The target was a response regulator from an unclassified Hydrogenophaga, possibly a single domain of that protein.

Target sequence: MNTQDLDVLIVDDSRDAADSLTTLMTLQGHRAQAAYSGQEAIAAVARSRPLCVLLDVHMPDMDGLALVHALREQCGENLVLIAVTGSDADDELAAEVFALVDYHFTKPVSAEALAKVLSA

Starting minibinder sequence: GDEDEDDRNDRRLFRIFSSIFDNKHDDAESLLRRLGRTPSIRARQLYRRLMRLLKRMRRAARRGDRREIRRNRRRYNRIYIEFIRAVAAQ

Here is the predicted structure of the unmutated complex.
């Protein structure tokens, strides 16, 4: 039995950004946790599969495409993937990630926007 | 029991998928609304294809059909890129 029921894992190498959004989502009643690297995210998902992973496309240890492939291999379609990009510009990596995920945002991501997508 | 929690998590997962599809619908509709002129034939054709795919994915979410969601998501994402380009070309 999984002892942590997470709604969303927030993956961002900026600790301040990840922690701020995690706190705001928690205050809105969502179970949220932060991971600060792609490798940390993979480990966290292996311990406890969240309903959703919000992932930054650009991180120093692992790009978003590698992360999406790893999470899909691990969990298949048993979780929702949402990608975050830093600009509207022609970002080829972002375009590849966008093709594979369930939704995407352009930074900055507000807790309100994320909560709207997570609400049923 | 543990079975009840797994069923609850599955229902929550598919509710999130449904919310995502509603947001995708809103996003596509907003692009056409903000265009400020009559959408091209290509943009309208692509929009109709997107709406048909969203309808299929919403039904699939209600049934818990992950494979159907995945299949139609791939098609949706590809067509959405073409849709954005068609709207931008106007």

All structures and binding effects described here were predicted by computation, and none was measured in the laboratory.

With the edit Arg12His, the binder was predicted to hold the target more loosely than the starting design, which served as the template until a variant improved on it. Arg12, in the binder's first helix, formed a salt bridge with target Asp7 and lay against target Leu51. Histidine, shorter and mostly uncharged, kept only the Leu51 contact, so the lost charge pair probably accounted for the decline.

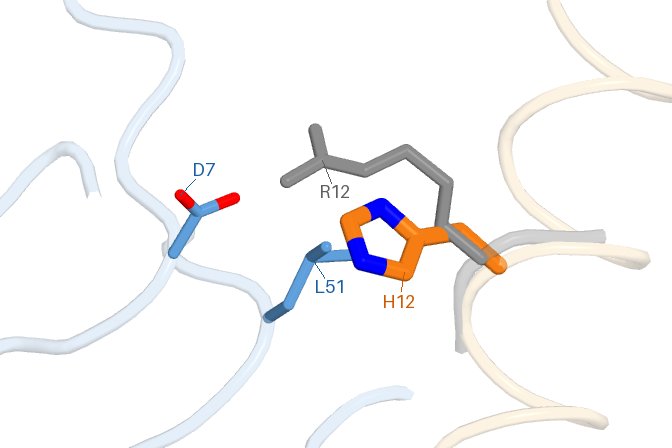
Arg12His beside target Asp7 and Leu51, with the old side chain in gray, the new one in orange and target residues in blue. Each close-up shows one of several predicted models, with close polar atoms joined by dashes; a bond that most other predictions lack is treated as absent in the text.

For Leu13Phe/Phe17Leu/Arg66Ser, predicted affinity worsened greatly. In the first helix, Phe13 retained leucine's contacts with target Asn78 and Leu79 and reached Val80, which Leu17 also still touched. In the third helix, serine lost Arg66's contact with target Glu77 and its hydrogen bond to Asn78. That loss may have mattered, but no edit was tested alone.

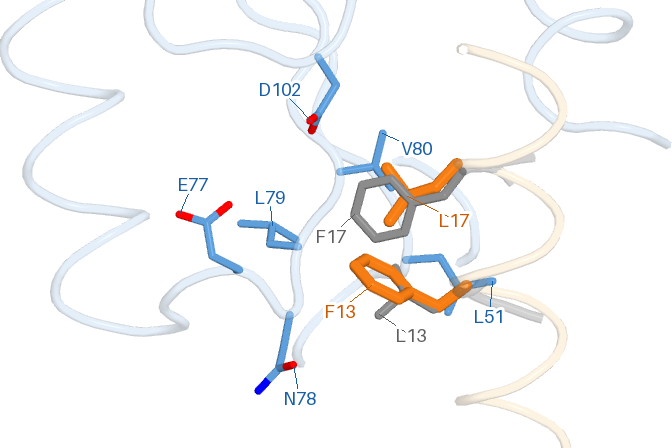
Leu13Phe and Phe17Leu near target Asn78, Leu79 and Val80.

In the computational screen, Arg15Leu/Phe17Leu/Asn23Ile weakened binding severely. In the template, Arg15 touched target Ala120, Phe17 touched Val80, and Asn23 lay against Tyr103 and Val117 while hydrogen bonding to Lys116. The variant could not be placed reliably on the target, so its contacts offered no explanation.

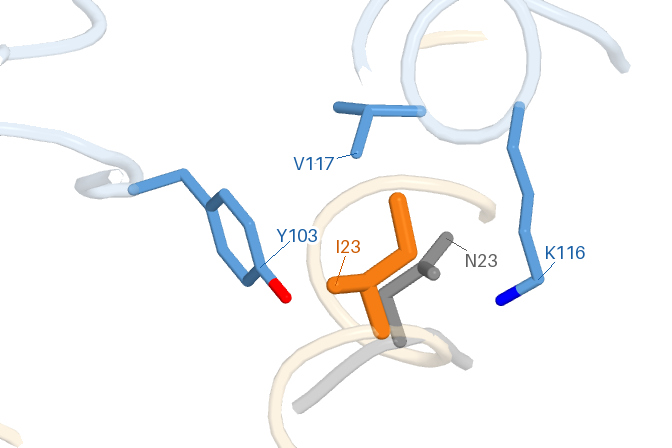
Asn23Ile, laid onto the template's pose, near target Tyr103, Lys116 and Val117.

The Asp26Glu variant was predicted to bind about as well as the template and was not adopted. Both acids formed a salt bridge from the first helix to target Lys116, whose flexible side chain could presumably accommodate either length.

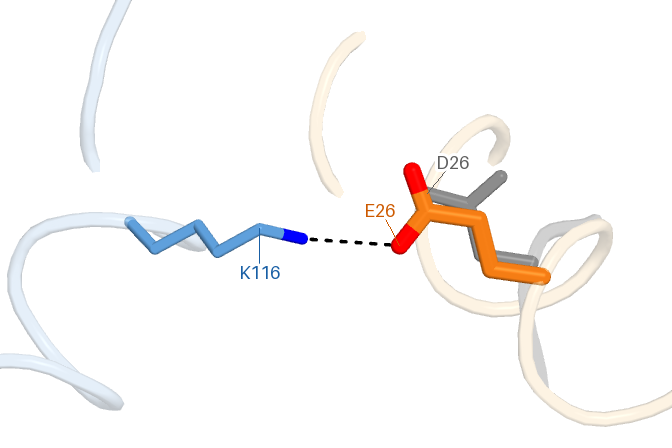
Asp26Glu beside target Lys116.

The computed affinity of Arg73Gly was also about the same as the template's, which was retained. Arg73, in the third helix, formed salt bridges with target Glu77 and Asp102 but sat close to the like charge of target Arg72. Glycine removed the attraction and the repulsion together, suggesting that the arginine had contributed little on balance.

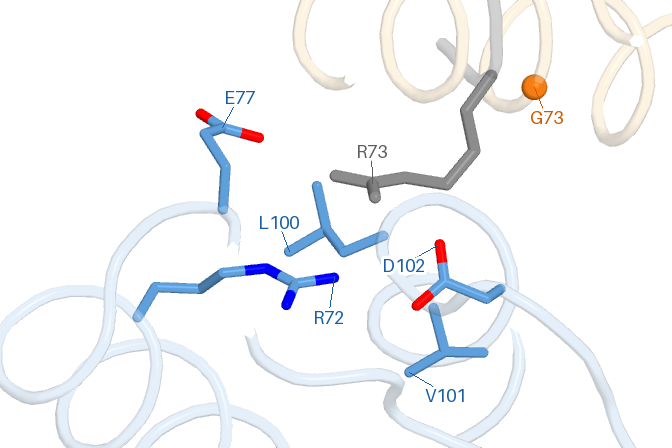
Arg73Gly near target Arg72, Glu77 and Asp102.

With Asp2Glu/Arg66Leu/Asn77Asp, affinity was expected to decrease. Binder position 2 made no lasting contact in either form. Leu66 still lay against target Glu77 and Asn78 but could not hydrogen bond. Asn77, in the third helix, had bonded to the backbone of target Phe98, Ala99 and Val101, whereas aspartate, which cannot donate to backbone carbonyls, only grazed Phe98. Either polar loss could have contributed.

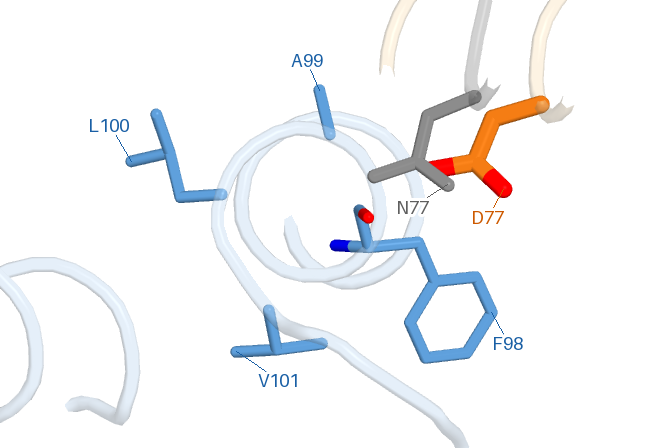
Asn77Asp near target Phe98, Ala99 and Val101.

Arg73Tyr was predicted to make the binder hold the target far more loosely. Tyrosine touched target Asp102 without a salt bridge, binder Arg70 took over the pairing with Glu77 and Asp102, and binder Arg66 no longer rested against target Asn78. Since glycine had been tolerated, the likely cause was the bulky ring disturbing the fit rather than the missing charge.

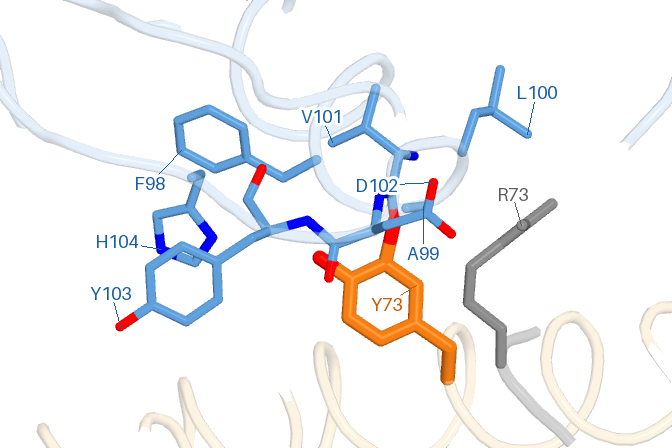
Arg73Tyr near target Val101, Asp102 and Tyr103.

For Leu13Ile, modelled affinity worsened. Leucine touched both Asn78 and Leu79 in a target loop, whereas isoleucine reached only Asn78. The two are similarly hydrophobic, so branching closer to the backbone probably suited this site less well.

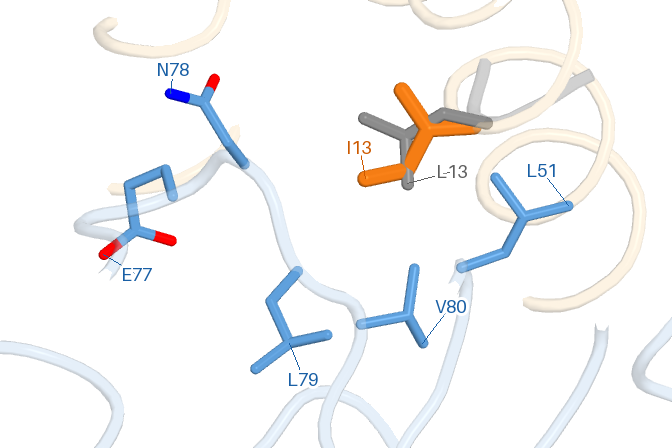
Leu13Ile near target Asn78, Leu79 and Val80.

The screen predicted that Asn23Ala would leave binding essentially unchanged, and the template stood. Alanine kept the contact with target Tyr103 but lost Val117 and the hydrogen bond to Lys116, while binder Ser19 came to rest against Val117. The amide at position 23 therefore appeared dispensable.

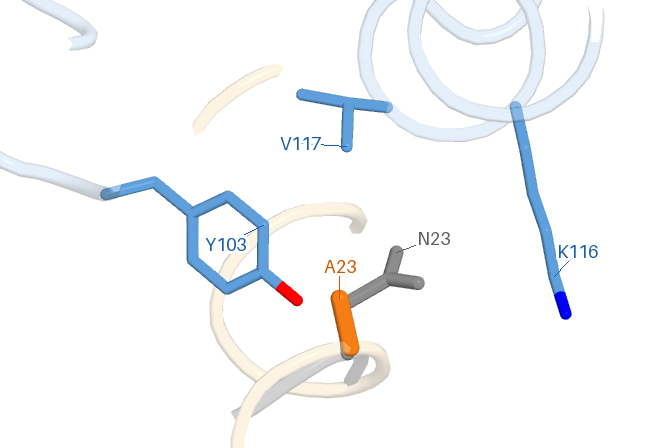
Asn23Ala near target Tyr103, Lys116 and Val117.

The Lys24Met/Asp27Met/Arg73Asn variant was predicted to bind much worse, and no dependable arrangement of the complex emerged. In the template's first helix, Lys24 hydrogen bonded to the backbone of target Asp102 and lay along Tyr103, to which Asp27 also hydrogen bonded. Methionine is poorly suited to either bond, but the effects of these edits could not be separated from that of replacing Arg73.

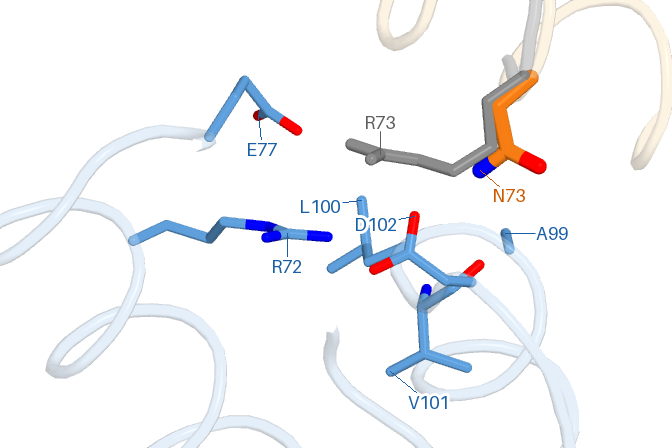
Arg73Asn, laid onto the template's pose, near target Arg72, Glu77 and Asp102.

The computed affinity of Leu13Lys/Arg66Tyr/Arg73Asn was lower than the template's. Lys13 gave up the contacts with target Asn78 and Leu79 and brought a positive charge near target Arg49. Tyr66 touched target Glu77 and Asn78 without arginine's hydrogen bond. Asn73 exchanged its salt bridges for a bond to the backbone of target Val101, which binder Asn77 lost. The charge at position 13 was a plausible, though unisolated, liability.

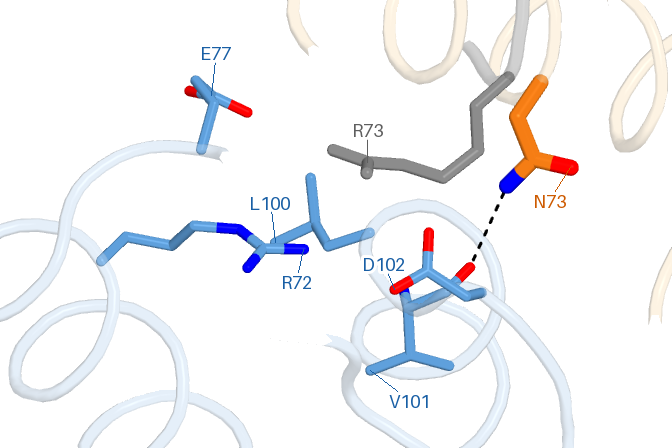
Arg73Asn near target Glu77, Val101 and Asp102.

With Ser19Asn, affinity was expected to increase, and this variant became the template. Serine, in the first helix, hydrogen bonded to the backbone of target Lys116, Val117 and Ser119, where the target's last helix ends. Asparagine preserved those bonds and also lay against Val117. Its larger amide probably fitted this exposed backbone more closely, although binder Ile20 lost touch with target Val80 and binder Asn23 with Val117.

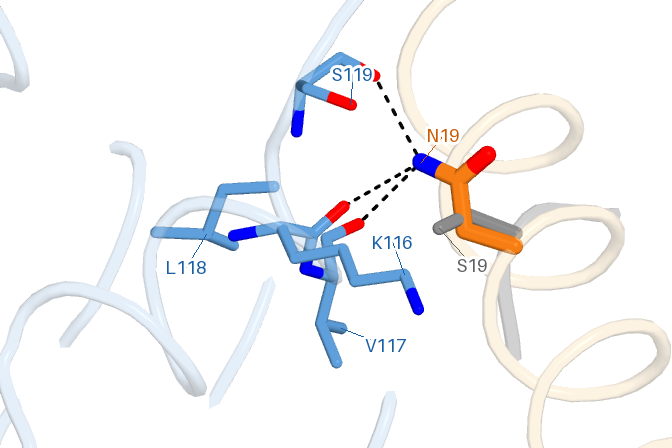
Ser19Asn beside target Lys116, Val117 and Ser119.

Carrying Arg12Asn/Leu13His/Lys24Val, the binder was predicted to hold the target far more loosely than the new template. The edits removed the side chains that paired with target Asp7, covered Asn78 and Leu79, and bonded to the Asp102 backbone. The modelled binding position was too uncertain to show which loss mattered most.

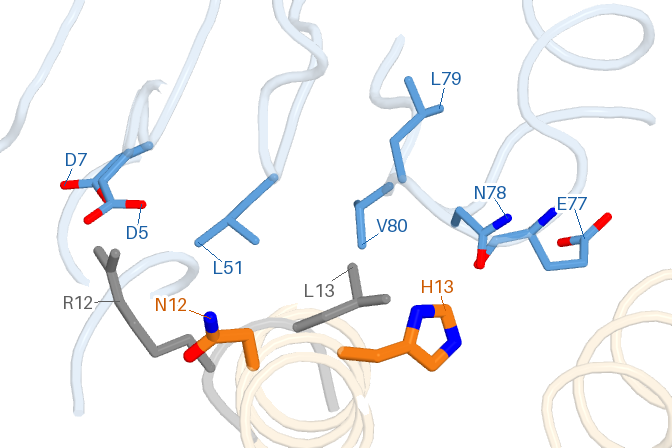
Leu13His and Arg12Asn, laid onto the template's pose, near target Asp7, Leu51, Asn78 and Leu79.

For Glu5Arg/Arg70Val/Asn77His, predicted affinity improved, and all three edits were carried forward. Glu5, early in the first helix, had faced the like charge of target Asp5, and arginine replaced that repulsion with a salt bridge. Val70, in the third helix, kept the contact with target Glu77 while removing a positive charge from the vicinity of target Arg72. His77 lost asparagine's backbone hydrogen bonds and instead rested against target Phe98 and Ala99, so those bonds were apparently not essential. The charge reversal offered the simplest explanation, but no edit could be credited individually.

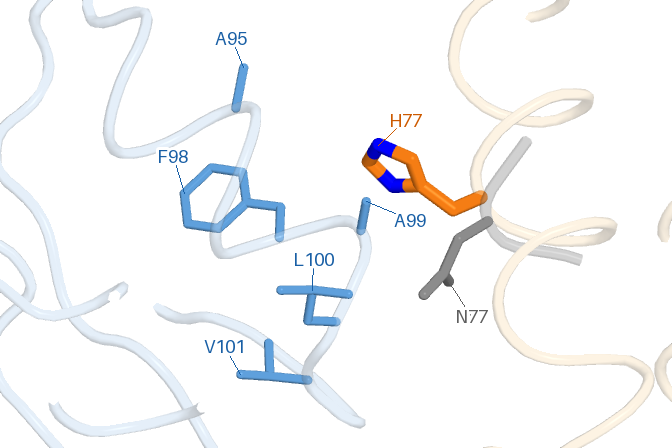
Asn77His near target Phe98, Ala99 and Val101.

In the screen, Arg56Lys was predicted to leave binding about the same and was not retained. The position lay in the binder's second helix, where neither basic side chain made lasting contact with the target.

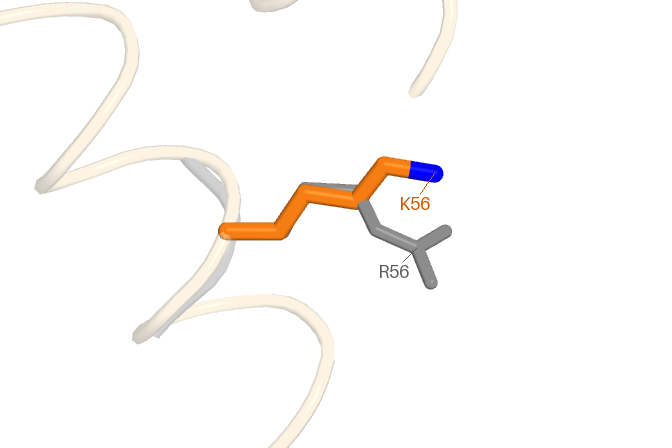
Arg56Lys, with no target residue close enough to be drawn.

The Phe17Leu/Lys24Val/Val70Leu variant was predicted to bind the target worse. Leu17 still touched target Val80 and Asp102, and Leu70 still touched Glu77. Val24 kept the Tyr103 contact but lost the hydrogen bond to the Asp102 backbone. Elsewhere, binder Arg5 parted from target Asp5 and binder Arg66 from Glu77. These losses may have explained the decline, though they could not be assigned to one edit.

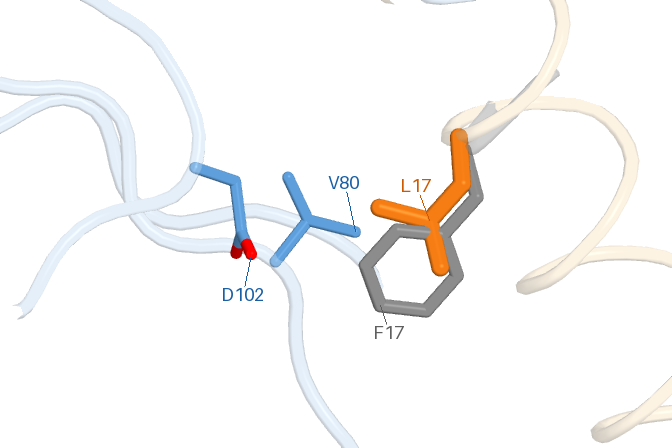
Phe17Leu near target Val80 and Asp102.

The computed affinity of Asn9His was about the same as the template's, and the edit was not kept. Asn9, in the first helix, touched target Leu51. Histidine added a contact with target Arg49 and a hydrogen bond to the Asn78 backbone, but these did not translate into a predicted gain.

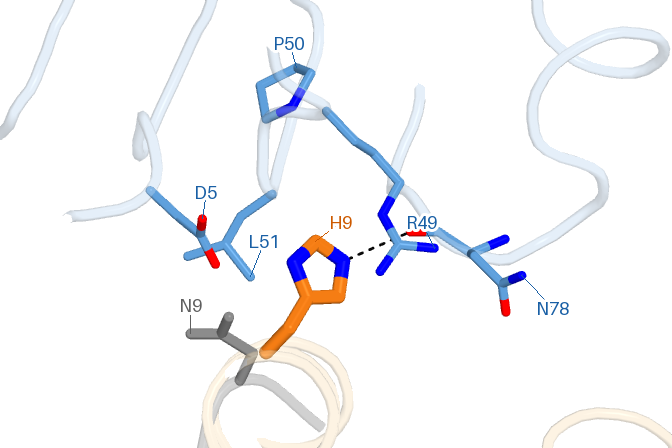
Asn9His near target Arg49, Leu51 and Asn78.

The best design overall was Glu5Arg/Ser19Asn/Arg70Val/Asn77His. It was predicted to bind far better than the starting design, with a confidently modelled interface.

Final sequence: GDEDRDDRNDRRLFRIFSNIFDNKHDDAESLLRRLGRTPSIRARQLYRRLMRLLKRMRRAARRGDRREIVRNRRRYHRIYIEFIRAVAAQ

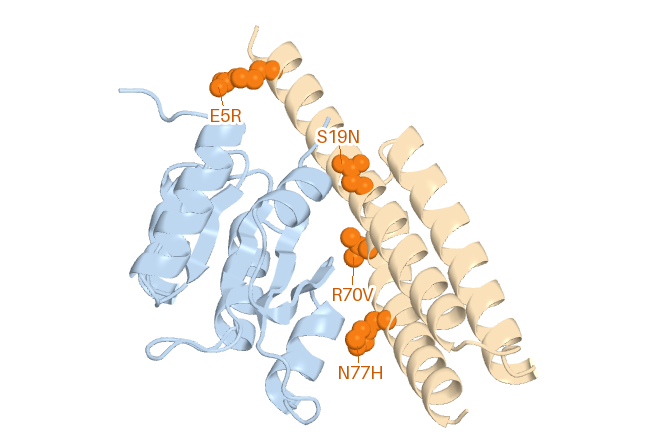
The final complex, with the target in pale blue, the binder in pale orange and the side chains that differ from the start as orange spheres.

The predictions favored a first helix that laid hydrophobic side chains across the target: Leu13 against Asn78 and Leu79, Ile16 against Leu51, Val80 and Leu118, Phe17 against Val80, and Ile20 against Tyr103 and Val117. Of these, only position 13 was tested alone, and leucine was preferred to isoleucine. Around this core, the clearest preferences were for binder Arg12 paired with target Asp7 and binder Asn19 bonded to the backbone at the end of the target's last helix. The best design also matched binder Arg5 to target Asp5, an acid at position 26 to target Lys116, and binder Lys24 and Asp27 to target Asp102 and Tyr103. Its third helix set Arg66 and Val70 against the target's Glu77 loop and His77 against target Phe98 and Ala99.

Binder positions 9, 23, 26 and 56 tolerated the substitutions tried, and position 73 tolerated glycine. The predictions argued against tyrosine at position 73 and against giving up the positive charge at position 12. With less certainty, because the edits came only in combinations, they also disfavored replacing Phe17, Lys24 or Arg66, putting aspartate at position 77, and placing like charges opposite target Asp5 or Arg49.